The surface this antibody Fv covered was a patch of strands and loops with a short stretch of helix alongside. It belonged to a colicin D C-terminal domain-containing protein from Nostocales. Every structure and outcome here came from computer prediction, with nothing measured at the bench.

The target sequence: MTIKYSNKQLLKKFKHAADFGLTGDFNPQRIPEWKNALEAHRISSETLEIMGTFRGRQVIHYFDPKTKLNAIYSEDKDFITAWKLSTQQIQQLETTGNLGGG

The starting design: VH: EVKLVESEGGLVQPGSSMKFSCTASGFLFSVFYMAWVRQVPGKGLEWVANIKNNGSSTDYLDSLKSRFIISRDNAKNILYLQMSSLKSEDTATYYCARAFSLYFPLYWGQGTTLTVSS VL: DIVMTQSQKFMSTSVGDRVSVTCKASQNIKTKLAWYQQKPGQSPKALIYSSNARSSGVPDRFTGSGSGTDFTLTINNVQSEDLAYFCQQEFSKPLTFGGGTKLEIK

Predicted complex (target, then binder):
């Protein structure tokens, strides 16, 4: 199963890259750096694979309970978004498996 | 609220069959991996089986897989455990569980007791 | 199979005490360890996962630590309802549990 990162989605979600340690201004040459950070997080041995929903749609959450970083992929393995979760968001992930409302 | 309610247990003789159901509510059942875990008197907790969210993949404790079948009905929000050729060592309280991650059952039902005795 | 050993089956303690419950894995399981509490007549309740991540709603008097093969659940301010504790490895199938540690409150 191949994880898919579209450049459009990576660009759109670069606003969250600082959570993953990528500080500083955006430029297009940083897209591979952002993709690599997301992939390193997803395959890390510290990261849990959690079936759930995002805004009502079925997804896979890749959640590291130590860093609180979460990356979300569709069932078809397309990257959707990622950010550092709040305590309330972690509780919601545990109870409902849902993030992004509802 | 997450709720998992196992069907009534019972006393059966060795060689019998039994089927437990677990009715789930308070969450989107078809999204989650589910498990059965049993608590054997004097021996403690023992994992029985896992099933993926769509039912396409199951795993069992090796010693049980010839006799036990985990299944799910996502339209009815029910998890099942079919047990056949029951032995005295199958005597236990059986818990339905919802996994947070594949190998971590986070939410547990109240349990249902099976006694296998001649 | 990965054997999980809780060497102390019983521990005497008093309300308000600090106790440490230990769990040893038969092989390196990294941080893939959960802790459960069980009260008489009740199902297990998850306390800790990934060695030290406290499940939501669990009081901070419960802390988990350790990696590799040696793990500890530390319970501060023991209460009268703190009765039995089990570890479970999350590393590989079959999922395996420790035999449990029962607190006997004086």

Binder residues carry H: for the heavy chain or L: for the light, and unprefixed residues are the target's. Numbering is sequential along each chain. Each step mutated the best design so far, the incumbent, and only an improvement was carried forward.

## Step 1: L:Y49

In our computational screen, L:Y49→L was predicted to weaken binding greatly. This framework tyrosine had rested against L48 and P65 and hydrogen-bonded to E94. With leucine, the complex could not be modelled reliably, so we could only suspect that the ring's reach was missed.

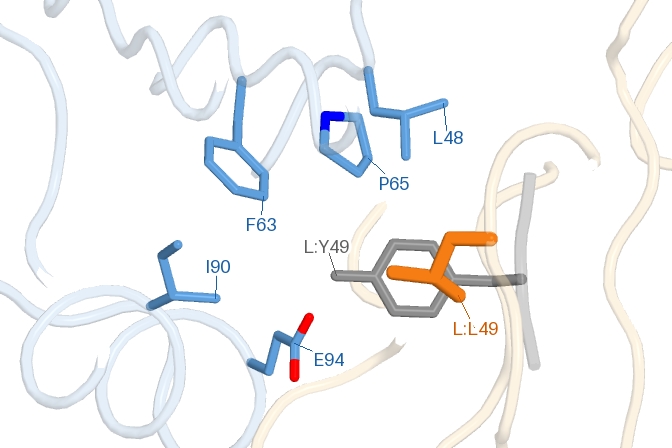
L:Y49→L near L48, P65 and E94, with the old side chain gray, the new one orange and target residues blue. In every panel, a dashed line is a polar contact in that particular model; some don't hold up in repeat predictions, and the text doesn't count them.

## Step 2: L:S56

L:S56→A was evaluated for its effect on binding, and the prediction was neutral. This CDR-L2 position lost its side-chain hydrogen bond to E94 but kept its backbone bond there and its contact with Q91. The hydroxyl appeared dispensable.

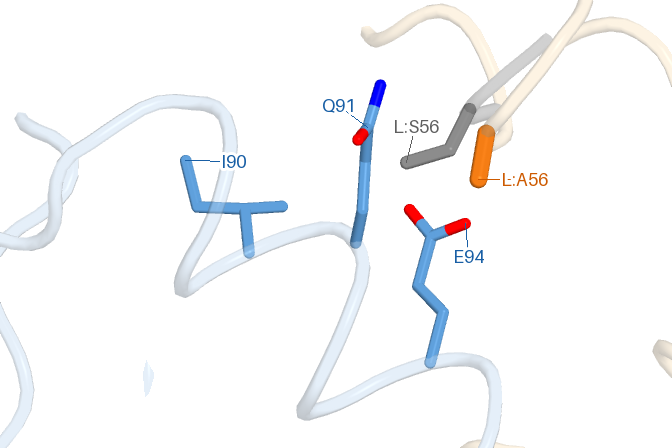
L:S56→A beside I90, Q91 and E94.

## Step 3: H:F32 and L:A53

In terms of predicted binding, H:F32→G/L:A53→V was an improvement, and it became the incumbent. Glycine gave up CDR-H1's packing against T96 and G97, while valine in CDR-L2 still met P65. H:V2 picked up T95 as H:R98 lost its bond there. A larger nonpolar group may have suited the proline, but neither mutation was tested alone.

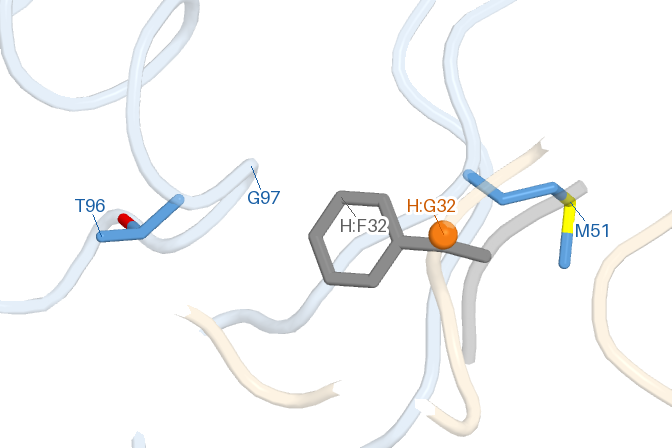
H:F32→G near M51, T96 and G97.

## Step 4: L:K32

The L:K32→R variant seemed, as modelled, to bind about as strongly as the incumbent. The CDR-L1 lysine had hydrogen-bonded to the backbone of S45, whereas arginine only grazed S45, T47 and L48. New packing by H:V31 on M51 and L:T31 on E46 may have compensated.

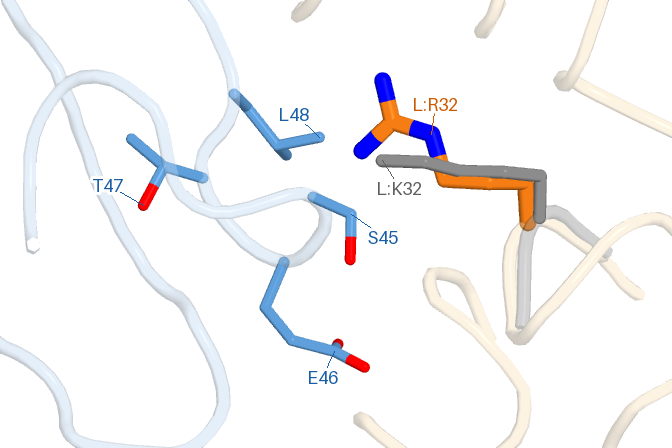
L:K32→R alongside S45 through L48.

## Step 5: L:Y49

Our screen predicted that L:Y49→T would weaken binding sharply. Threonine scarcely reached P65 and lost L48 and E94, although H:Y107 gained contact with E94. Like leucine, it was probably too short to cover what the tyrosine had.

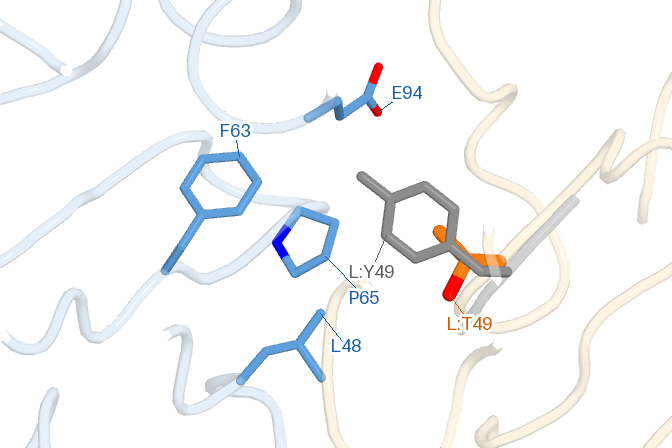
L:Y49→T facing L48, F63, P65 and E94.

## Step 6: H:L106 and L:Y49

For H:L106→N/L:Y49→W, the computed call was strongly unfavorable. Asparagine in CDR-H3 traded packing on E94 for a hydrogen bond to its backbone. Tryptophan spread across L48, F63, P65 and E94 without tyrosine's hydrogen bond, while H:F100 lost F63 and H:S101 lost L48. The larger ring may have crowded CDR-H3, though the asparagine could also have been responsible.

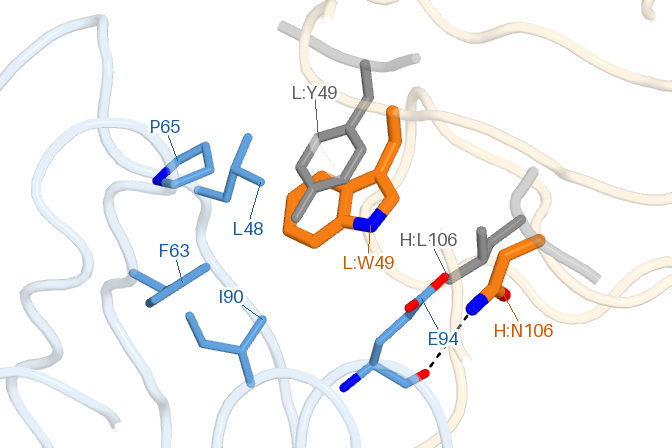
L:Y49→W and H:L106→N with L48, F63, P65 and E94.

## Step 7: H:R98, H:S101 and L:K30

In predicted binding, H:R98→L/H:S101→T/L:K30→L was a large setback. H:T101 still lay against L48, and L:L30 remained at the fringe near S45. The clearest change was at CDR-H3's H:R98, whose hydrogen bond to the E94 backbone a leucine side chain could not supply. That was the likeliest cause, although H:N53 also lost M51.

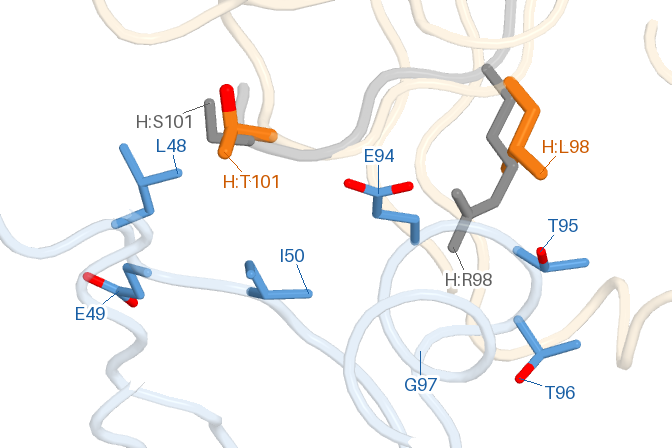
H:S101→T and H:R98→L near L48, E94 and T95.

## Step 8: H:R98, H:Y107 and L:S56

The H:R98→L/H:Y107→K/L:S56→M variant was expected to bind far less strongly than the incumbent. The original residues had all engaged the helix, at Q91, E94 or T95. No trustworthy arrangement emerged afterward, leaving no new contacts to interpret, but removing H:R98 had again accompanied a steep fall.

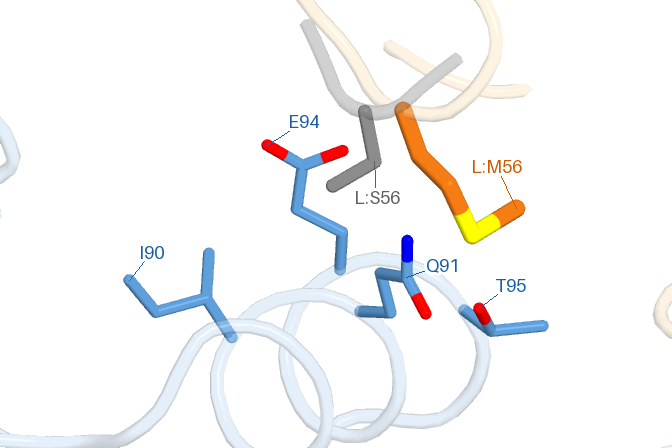
L:S56→M near Q91, E94 and T95.

## Step 9: L:N52

In our screen, L:N52→D was predicted to strengthen binding, and it was kept. The CDR-L2 asparagine had only brushed K66, whereas aspartate formed a salt bridge with it. H:V31 also gained contact with M51. Since the two side chains were nearly the same shape, the complementary charge was the natural explanation.

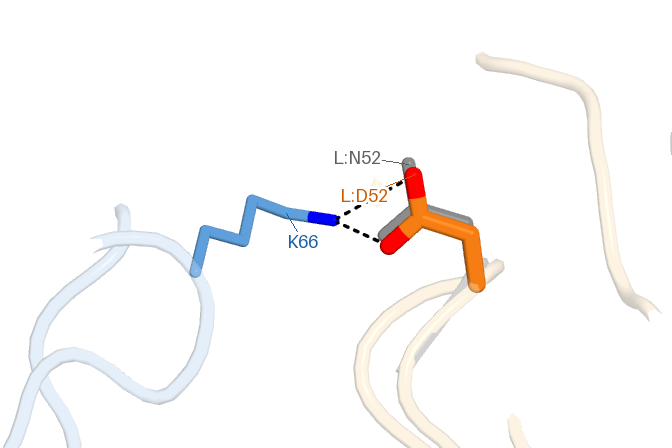
L:N52→D opposite K66.

## Step 10: H:G32, L:K32 and L:S55

H:G32→K/L:K32→R/L:S55→V was evaluated, and a favorable prediction made it the incumbent. Where glycine had made no lasting contact, H:K32 hydrogen-bonded to the M51 backbone. L:R32 kept the bond to the S45 backbone, added one to that of T47 and leaned on L48. L:V55, like the serine, hardly met E94.

Elsewhere, H:R98 regained the T95 backbone, while H:V31 and H:N53 lost M51 packing and H:Y33 lost a bond to E49. Long donors reaching backbone oxygens plausibly helped, but credit could not be assigned, and the arginine alone had been neutral earlier.

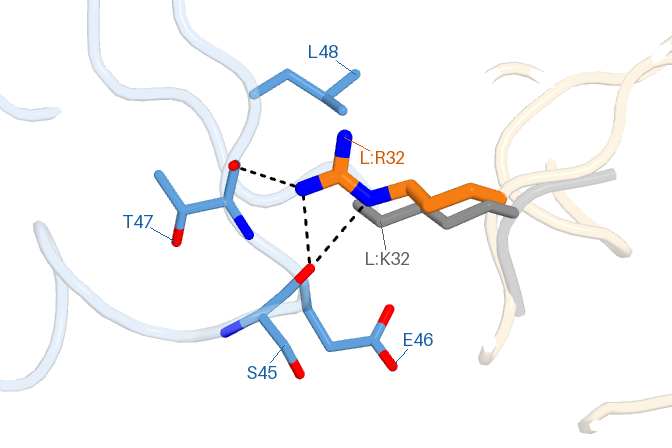
L:K32→R with S45, E46, T47 and L48.

## Step 11: H:Y33, L:T31 and L:D52

In computed binding, H:Y33→N/L:T31→R/L:D52→Y fell far behind the incumbent. Asparagine largely let go of M51. Arginine in CDR-L1 turned a hydrogen bond with E46 into a salt bridge but brought positive charge near K66. Tyrosine touched K66 and bonded to its backbone, without aspartate's charge. K66 had thus lost an attractive partner and gained a repulsive neighbor, probably a poor exchange.

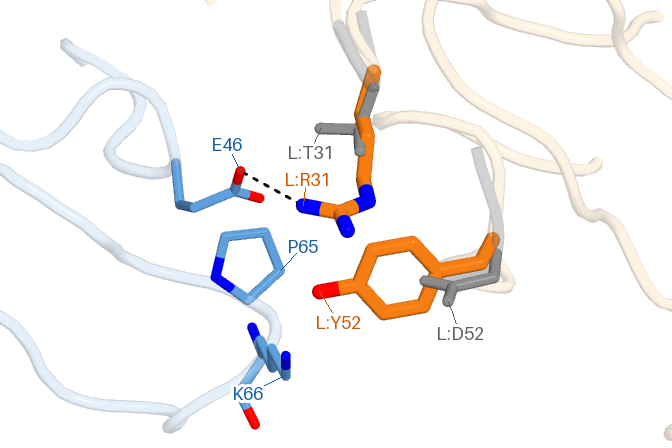
L:T31→R and L:D52→Y near E46, P65 and K66.

## Step 12: L:R54

The L:R54→H variant appeared, by prediction, to bind about as well as the incumbent. Either residue at this CDR-L2 position only skimmed E94. L:Y49 lost its hydrogen bond to E94 at no evident cost, suggesting that its ring mattered more than its hydroxyl.

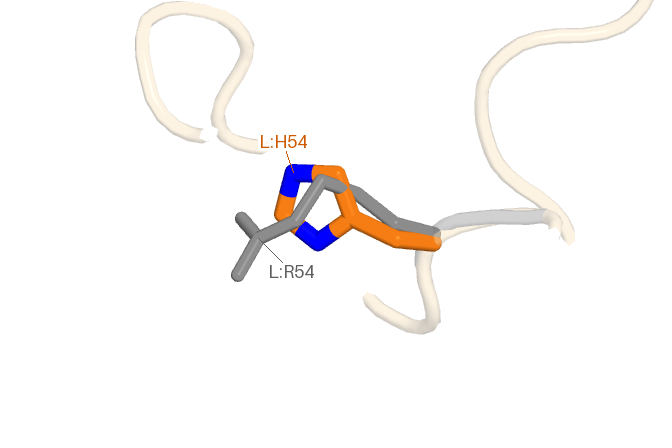
L:R54→H, with no target residue close enough to draw.

## Step 13: H:F100

Our screen predicted much weaker binding for H:F100→Q. This CDR-H3 phenylalanine had nestled among L48, I50, F63, L93 and E94, between strands and helix. Glutamine retained only I50 and E94. A flexible polar amide was presumably a poor filling for so hydrophobic a site.

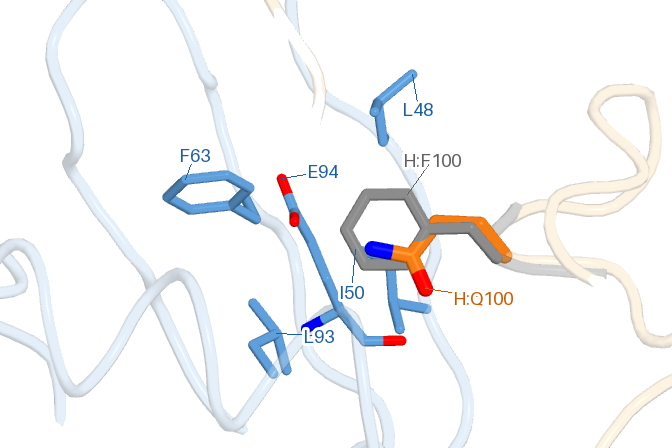
H:F100→Q among L48, I50, F63, L93 and E94.

## Step 14: H:Y33, H:N53 and L:R54

For H:Y33→F/H:N53→Y/L:R54→Y, the computed verdict was unfavorable. Phenylalanine preserved the packing on M51, tyrosine in CDR-H2 firmed up a faint contact with that same methionine, and L:Y54 stayed peripheral to E94. These contacts did not explain the decline.

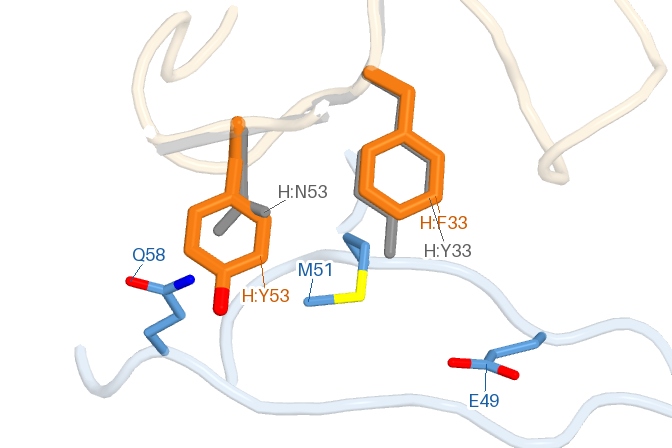
H:N53→Y and H:Y33→F near E49, M51 and Q58.

## Step 15: H:Y33 and L:S51

In predicted binding, H:Y33→N/L:S51→A was neither a gain nor a loss. Asparagine again withdrew from M51, and the light-chain position had no stable contact before or after. H:F100 lost F63 while H:S101 gained L48. The H:Y33 ring looked optional, which pointed to the light-chain mutations as the trouble in step 11.

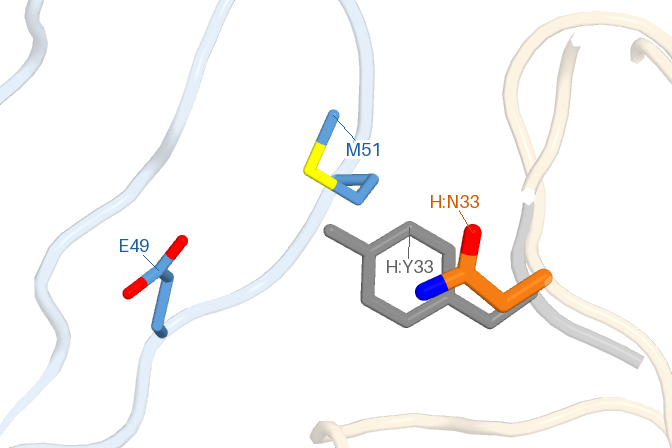
H:Y33→N beside E49 and M51.

## Step 16: L:D52 and L:V55

As modelled, the L:D52→S/L:V55→A variant bound far less strongly than the incumbent. Serine abandoned the salt bridge, and L:T31 also slipped off K66. Alanine, like valine, was marginal to E94, so releasing K66 was the more plausible cause.

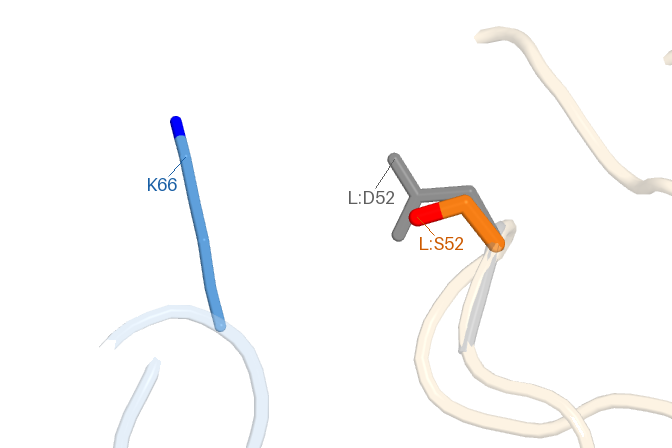
L:D52→S opposite K66.

## Step 17: H:V31 and L:D52

In our screen, H:V31→E/L:D52→V was predicted to weaken binding severely. Glutamate in CDR-H1 kept Q58 but exchanged G52 for T53, and H:K32 switched its bond from the backbone of M51 to that of T96. L:V52 lay against K66 but could not pair with its charge, and L:S50 lost its backbone bond to K66. Mere contact seemed no substitute for the salt bridge.

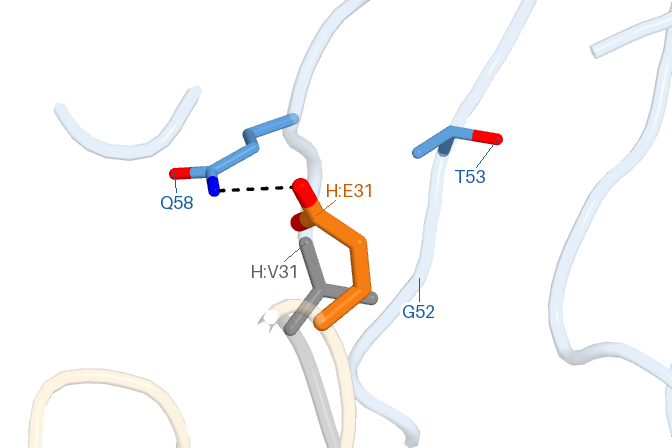
H:V31→E near G52, T53 and Q58.

## Step 18: H:V31

H:V31→E was evaluated alone, and the prediction was unfavorable. Glutamate kept Q58 but lost G52, and H:K32 again moved from M51 to T96, suggesting a less suitable seating of the loop. The decline was smaller than in step 17, implicating L:D52→V in the extra damage there.

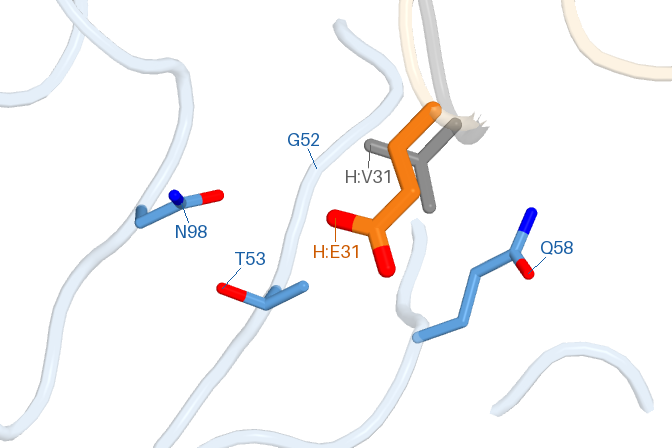
H:V31→E with G52, T53, Q58 and N98.

## The final design and its lessons

The best design emerged from step 10 and was predicted to bind far better than the start. It carried H:F32→K/L:K32→R/L:N52→D/L:A53→V/L:S55→V.

Its sequence: VH: EVKLVESEGGLVQPGSSMKFSCTASGFLFSVKYMAWVRQVPGKGLEWVANIKNNGSSTDYLDSLKSRFIISRDNAKNILYLQMSSLKSEDTATYYCARAFSLYFPLYWGQGTTLTVSS VL: DIVMTQSQKFMSTSVGDRVSVTCKASQNIKTRLAWYQQKPGQSPKALIYSSDVRVSGVPDRFTGSGSGTDFTLTINNVQSEDLAYFCQQEFSKPLTFGGGTKLEIK

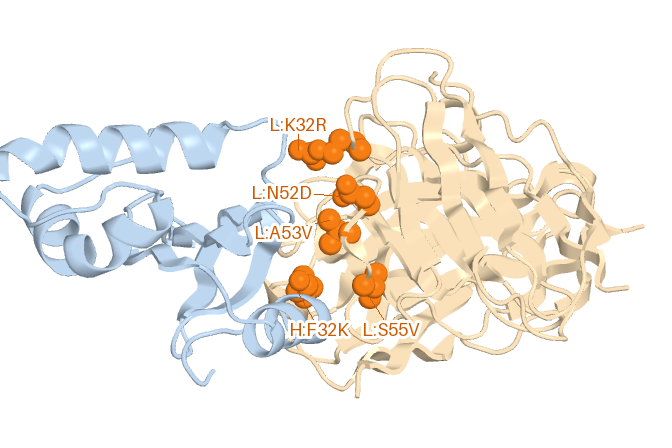
The final complex, with the target pale blue, the binder pale orange and side chains that differ from the start as orange spheres.

So what did this target want? The predictions favored aromatic rings on its hydrophobic surface, with H:F100 between strands and helix and L:Y49 across L48 and P65. They favored a negative charge facing K66, supplied by L:D52, the only mutation to improve the design on its own. Less directly, they supported long hydrogen-bond donors aimed at the target's backbone: H:R98 at E94 and T95, and perhaps H:K32 at M51 and L:R32 at S45 and T47. L:V53 on P65 was likewise favored only in company.

There was room for variation at H:Y33, L:S51, L:R54 and L:S56. The predictions argued against a polar replacement for H:F100, a smaller side chain at L:Y49 and glutamate at H:V31. From combined mutations, they also cautioned against tryptophan at L:Y49, leucine at H:R98, added positive charge beside K66, and leaving that lysine without its acidic partner.